Student: The target is a toxin from Hyphomicrobiales: MRFDGYQLTPLAEADLEEIWVYTLNEWSLEQANSYINNVIDAFEGLRDGSKRDRPTDIRSGYLKYAVGSHVIYFWEDANSLIVVRILHGRMDVGRYL

The starting binder is a nanobody: QVQLVESGGGVVQPGRSLRLSCAASGFTSDRPTMGWYRQAPGKQRELVAYILVIINAKRYADSVKGRFTISRDNSKNTMYLQMNSLKPEDTAVYYCARTPLSEPTKIYWGQGTQVTVSS

Structure prediction before any mutation:
Amino acid sequence: MRFDGYQLTPLAEADLEEIWVYTLNEWSLEQANSYINNVIDAFEGLRDGSKRDRPTDIRSGYLKYAVGSHVIYFWEDANSLIVVRILHGRMDVGRYL
Amino acid sequence: QVQLVESGGGVVQPGRSLRLSCAASGFTSDRPTMGWYRQAPGKQRELVAYILVIINAKRYADSVKGRFTISRDNSKNTMYLQMNSLKPEDTAVYYCARTPLSEPTKIYWGQGTQVTVSS
Repeated sequence: MRFDGYQLTPLAEADLEEIWVYTLNEWSLEQANSYINNVIDAFEGLRDGSKRDRPTDIRSGYLKYAVGSHVIYFWEDANSLIVVRILHGRMDVGRYL
Repeated sequence: QVQLVESGGGVVQPGRSLRLSCAASGFTSDRPTMGWYRQAPGKQRELVAYILVIINAKRYADSVKGRFTISRDNSKNTMYLQMNSLKPEDTAVYYCARTPLSEPTKIYWGQGTQVTVSS
């Protein structure tokens, strides 16, 4: 067990909601649910250590993990995984981190 | 065994309100996606309101925005749909739905509750 739990910052919550709204509008409800559940599974896999992250070159201490068309940016605070942003893979991450 | 039971449907006049309830039992996880759907005669089942539980984010069909409110009571494992300013076009069978995180492609459905809005 790598972390005891995970939390989303308010910005990460907004990112996740925006992804959900976008996928719901552009695809079916089933596809939107499947995509969101994959993102949530990534949070849990990062929390328990079954998924491997990578360091970022943007800011010291930040880690990243790709899921679908998005990248989860997070860091460690105490024994918790803190999800900071969930950004589309083609976004300029320096502008949004 | 898992079960979803809707209640609160009925026959009402236009402009009135109803509150639907969906009681869940037998589920081992409380991190689902949850929502309300409706199906009018001769039409496909459509999303009315939905909750992304992990962040308590809510989404409504355009036709019900500002009139309907979805909510949850975690202590009672119950989801609600408050339906205000009802219109004849809201007439449908309303279903609650739940998708457990562990089974992301499976939707559990209730049996439905009839809502009829007529003068």

How does it sit?

Tutor: All structures and binding effects here are computed, not measured, and may be mistaken. The binder lies against a mostly helical face. Its CDR2 loop supplies Y50, L52, A57 and R59 around target W20, while I54 and I55 reach neighbouring side chains. In CDR3, L101 and P104 meet target N37. In CDR1, R31 hydrogen-bonds to target Y6, and framework residues Y37 and L47 rest on target L29.

Student: Binder L101 touches target N37 and I40. What does L101→S do?

Tutor: Predicted affinity falls sharply, and the variant has no reliable pose. Serine is probably too short to cover that surface. The starting design remains the incumbent, the best so far, on which each substitution is made.

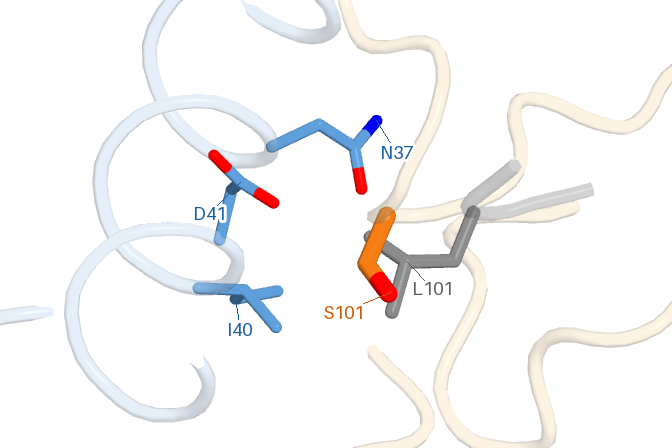
L101→S beside target N37, I40 and D41, with the old side chain gray, the new one orange and target residues blue. Throughout, dashed lines are the polar contacts of just the one model drawn; the text follows the consensus of the predictions, so the two can differ.

Student: Binder I55 lies against target E13, L16 and E17. What about I55→H?

Tutor: The modelled interaction gets much weaker, leaving the binder's placement uncertain. A polar ring may fit poorly where isoleucine meets a leucine and the carbon stems of two glutamates.

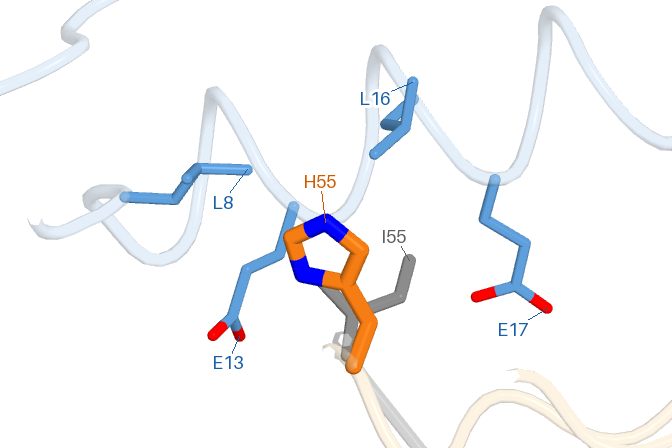
I55→H laid onto the earlier design's pose, near target E13, L16 and E17.

Student: And T99→D, where the binder's threonine only grazes target N33 and N37?

Tutor: Predicted affinity falls a long way. No dependable pose emerges, but a charge there could be costly to shield from water.

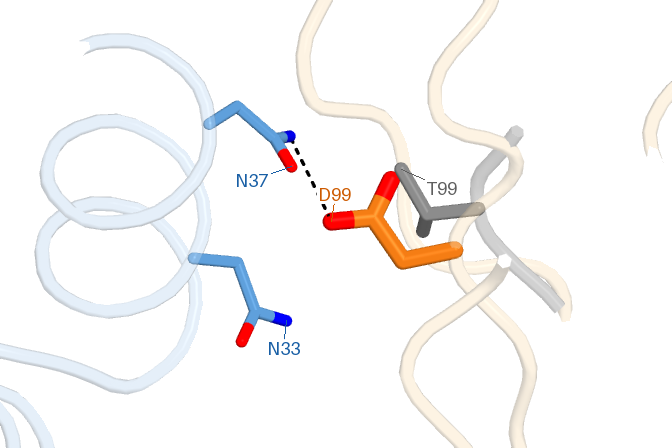
T99→D with target N33 and N37.

Student: Binder I54 nestles against target Y6, I40 and F43. How does I54→V fare?

Tutor: The modelled interaction gets weaker, and the new contacts are uncertain. Valine is one carbon smaller and may fill this hydrophobic patch less completely.

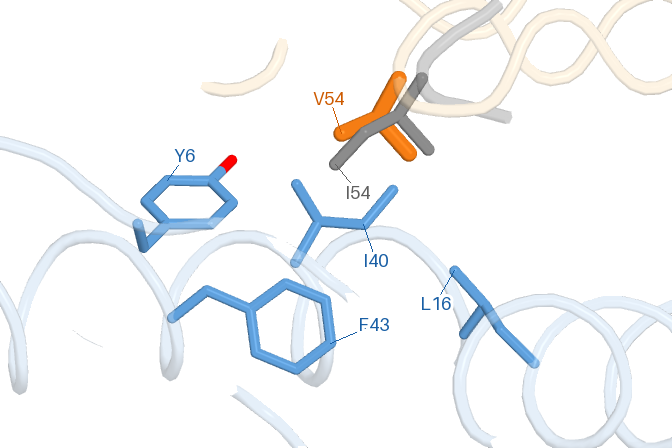
I54→V among target Y6, L16, I40 and F43.

Student: Binder L52 contacts target L16, W20 and I36. What follows from L52→F?

Tutor: A large fall in predicted affinity, with no trustworthy pose. Phenylalanine is also hydrophobic, so its bulk or flat shape is the likelier problem.

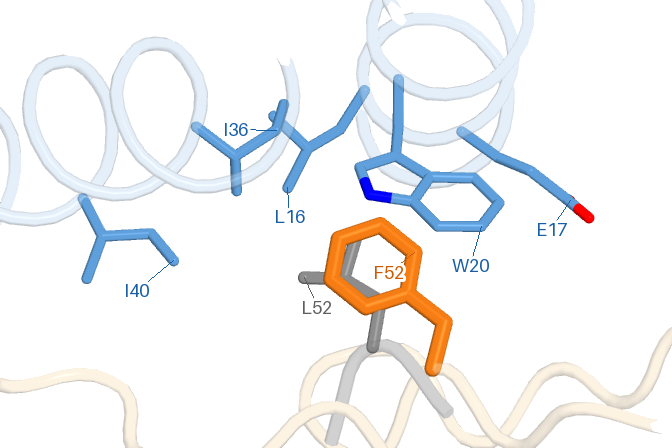
L52→F near target L16, W20 and I36.

Student: Back at binder I55, beside target E13, L16 and E17, what does I55→N give?

Tutor: A far weaker modelled interaction, and no settled placement. Together with the histidine variant, this suggests the spot prefers a nonpolar side chain despite the nearby charges.

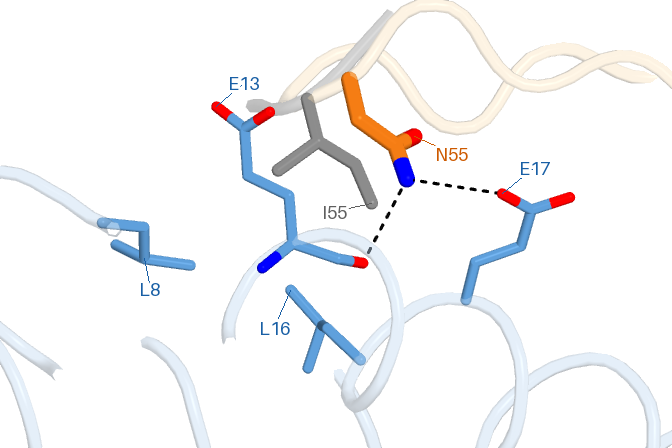
I55→N alongside target E13, L16 and E17.

Student: Binder Y50 touches target W20, L29 and N33, hydrogen-bonding to that asparagine. What happens with Y50→R?

Tutor: Predicted affinity falls steeply, and the pose is unresolved. Arginine can donate hydrogen bonds, but it probably cannot replace an aromatic ring against tryptophan and leucine.

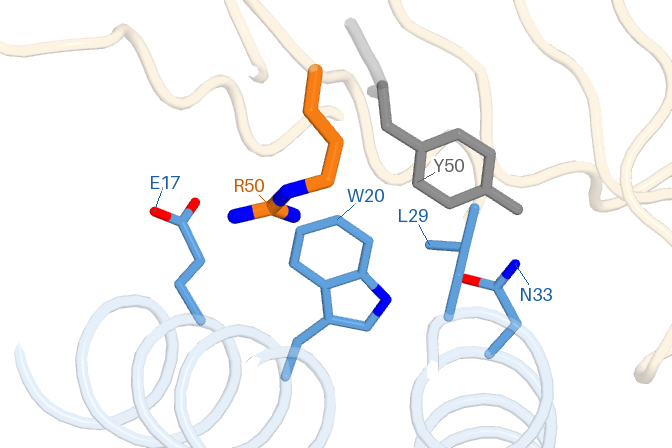
Y50→R with target E17, W20, L29 and N33.

Student: What about I54→Y, at the binder's contact with target Y6, I40 and F43?

Tutor: The modelled interaction gets much weaker, without a credible pose. Tyrosine may be too large. Since the smaller valine also loses, the patch seems to select for size and shape.

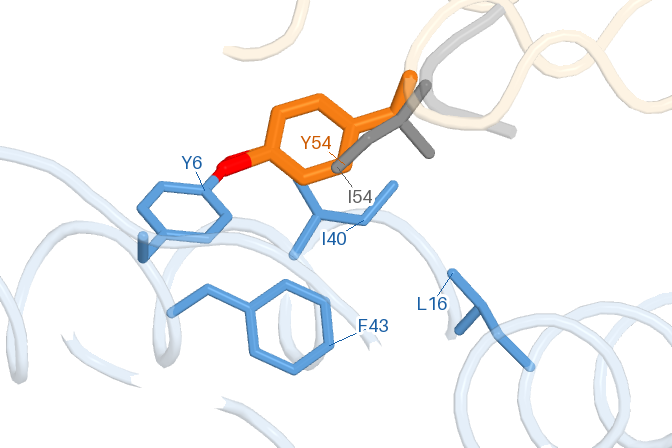
I54→Y among target Y6, L16, I40 and F43.

Student: Binder P32, in CDR1, has no steady contact with the target. What does P32→L do?

Tutor: Predicted affinity rises sharply, and this variant becomes the incumbent. The leucine has no steady contact either, but the pose shifts. Binder R31 gains a hydrogen bond to target N37, contact with I40 and a salt bridge to D41. Meanwhile, binder Y37, Y50 and L101 lose their packing against target L29, N33 and I40, respectively. Direct contacts at position 32 don't explain the gain; perhaps leucine lets the loop settle differently.

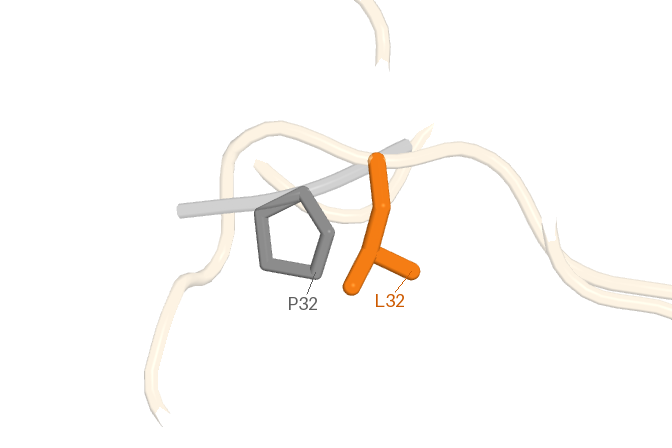
P32→L, with no target residue close enough to be drawn.

Student: Binder L101 now rests on target N33 and N37. How does L101→R fare?

Tutor: The modelled interaction gets much stronger, so the incumbent now carries both L32 and R101. The arginine hydrogen-bonds to target N37, including through backbone, lies against I40 and forms a salt bridge with D41. Binder R31 gives up its contacts with those residues, while binder L32 gains target N33 and N37, and binder Y37 regains target L29. Arginine probably suits this site because its long stem covers nonpolar surface while its charged tip reaches the aspartate.

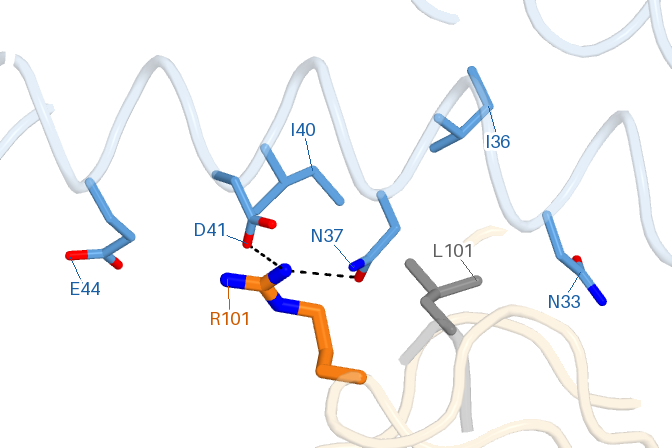
L101→R beside target N33, N37, I40 and D41.

Student: With binder L32 now against target N33 and N37, what comes of L32→G?

Tutor: Predicted affinity falls heavily. Glycine makes no lasting target contact, and binder I54 loses target F43. This suggests that loop flexibility alone is not enough and the leucine side chain matters.

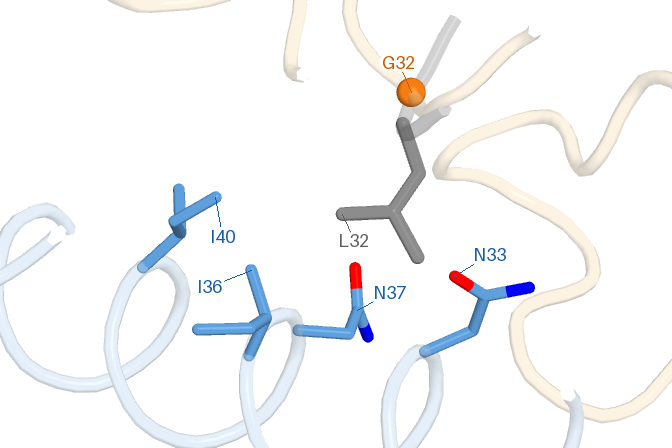
L32→G near target N33, I36, N37 and I40.

Student: And L32→S, at the same contact with target N33 and N37?

Tutor: The modelled interaction is far weaker than the incumbent's, with no reliable pose. Small, polar serine presumably cannot supply leucine's packing.

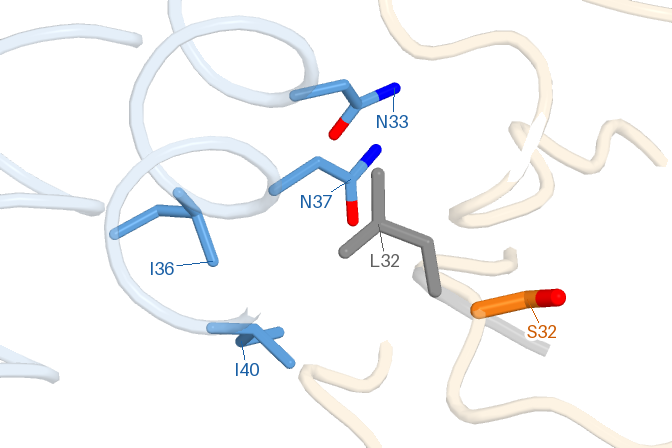
L32→S near target N33, I36, N37 and I40.

Student: Binder R101 engages target N37, I40 and D41. What does R101→S change?

Tutor: Predicted affinity falls sharply. Serine only brushes target N37. Binder L52 loses target L16 and I36, and binder I55 also loses L16, although binder R59 gains packing and a salt bridge with target E17. Serine does poorly in place of either leucine or arginine, so reach seems important here.

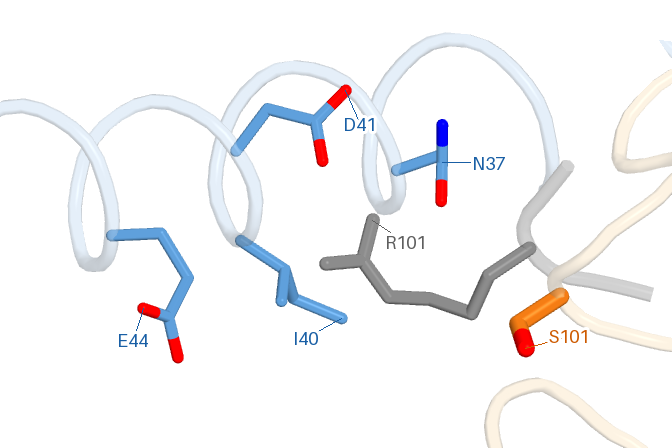
R101→S with target N37, I40, D41 and E44.

Student: How about L32→N, replacing the leucine that meets target N33 and N37?

Tutor: The modelled interaction gets much weaker, and the placement is uncertain. Asparagine is close to leucine in size, which points to nonpolar character mattering as well as bulk.

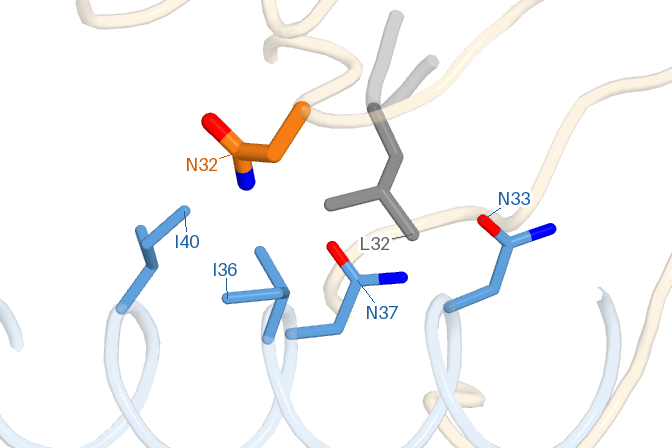
L32→N beside target N33, I36, N37 and I40.

Student: Binder I51 only skims target W20. What is the effect of I51→R?

Tutor: Predicted affinity falls. Arginine skims that tryptophan too, so the contacts don't account for it. This position usually faces the nanobody's core, where a charge could disturb the support for CDR2.

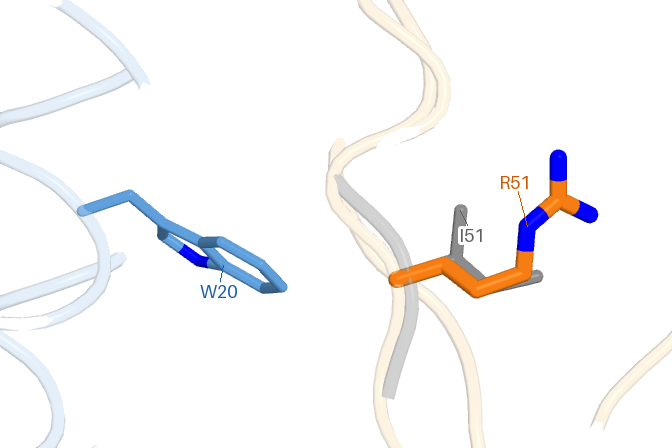
I51→R with target W20.

Student: What does L32→D do where the binder's leucine touches target N33 and N37?

Tutor: It makes the modelled interaction far weaker, and no dependable pose results. Aspartate likely shares asparagine's drawback and adds a charge on an already acidic face.

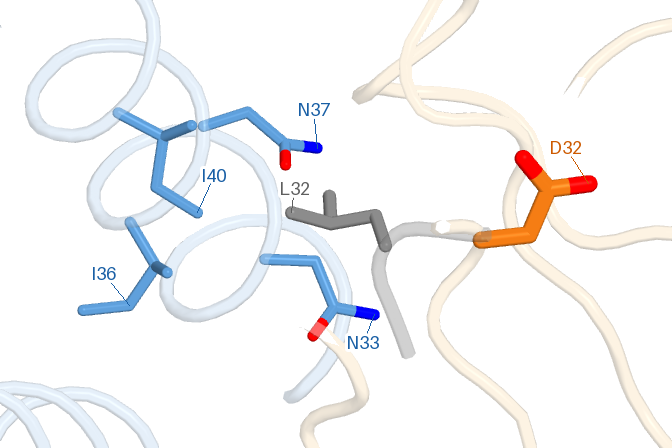
L32→D beside target N33, I36, N37 and I40.

Student: Binder R59 leans on target W20 and hydrogen-bonds to N25. And R59→K?

Tutor: Predicted affinity is about unchanged, and the incumbent keeps arginine. Lysine preserves those contacts and adds target V21 and L24. Either long, positive side chain appears to serve, and extra contacts need not mean a better design.

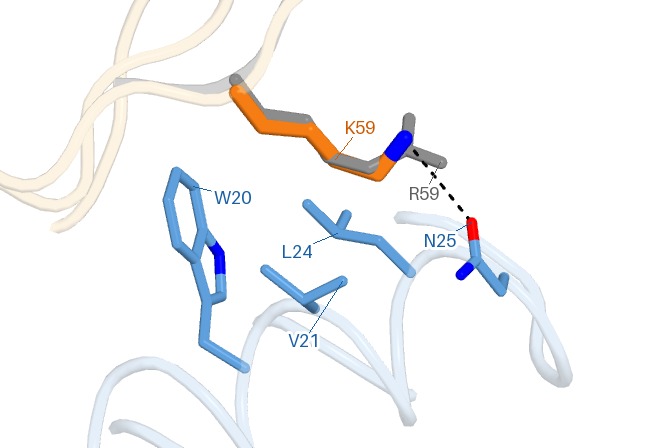
R59→K alongside target W20, V21, L24 and N25.

Student: Binder L52 sits against target L16, W20 and I36. How does L52→I turn out?

Tutor: The modelled interaction gets weaker. Isoleucine touches target E17 and W20 but no longer L16 or I36. Binder Y50, I54 and A57 lose target L29, F43 and W20, respectively. There are gains too: binder L32 reaches target I36, binder T33 packs against target N33, and binder R59 forms a salt bridge with target E17. Branching nearer the backbone probably changes how the loop seats. As with phenylalanine, being hydrophobic seems insufficient.

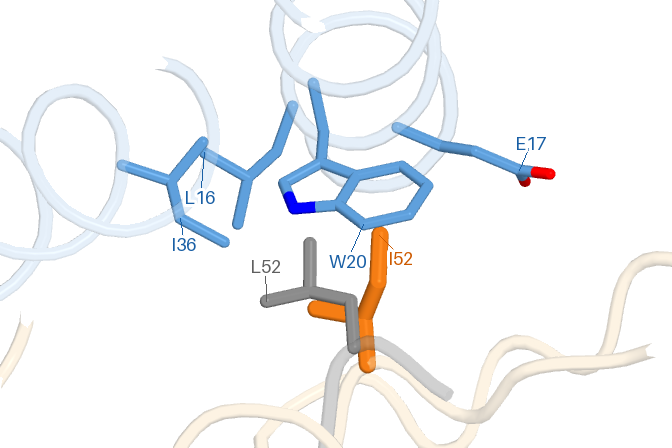
L52→I among target L16, E17, W20 and I36.

Student: Which design comes out best overall?

Tutor: The one carrying P32→L and L101→R, with predicted affinity far above the start and a confidently modelled interface. Its sequence is: QVQLVESGGGVVQPGRSLRLSCAASGFTSDRLTMGWYRQAPGKQRELVAYILVIINAKRYADSVKGRFTISRDNSKNTMYLQMNSLKPEDTAVYYCARTPRSEPTKIYWGQGTQVTVSS

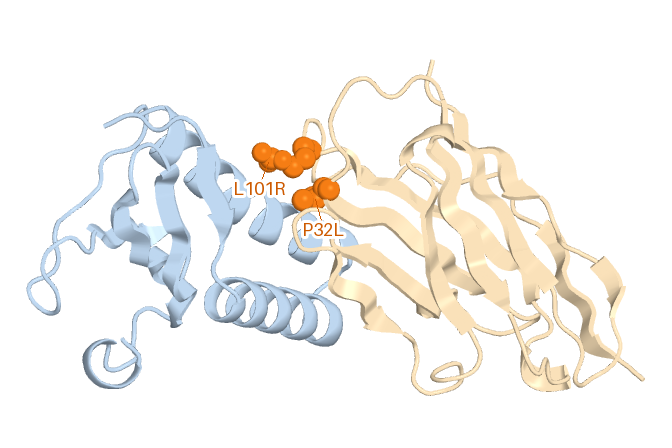
The whole final complex, with the target pale blue, the binder pale orange and side chains that differ from the start as orange spheres.

Student: So what does this target want from a binder?

Tutor: The predictions favor a closely fitted, mostly hydrophobic CDR2. That means aromatic Y50 against target W20 and L29, L52 against target L16, W20 and I36, I54 against target Y6, I40 and F43, and I55 along target E13, L16 and E17. Binder position 59 accepts arginine or lysine to reach target N25.

Outside that loop, they favor leucine at binder position 32, beside target N33 and N37, and arginine at 101, spanning target N37, I40 and D41. Binder T33 and T99 hydrogen-bond to target N33 in the final design.

They disfavor proline, glycine or the polar residues tried at binder position 32, serine at 101, polar replacements at 55, and arginine at 50 or 51 or aspartate at 99. At 52 and 54, even conservative changes of shape lower predicted affinity.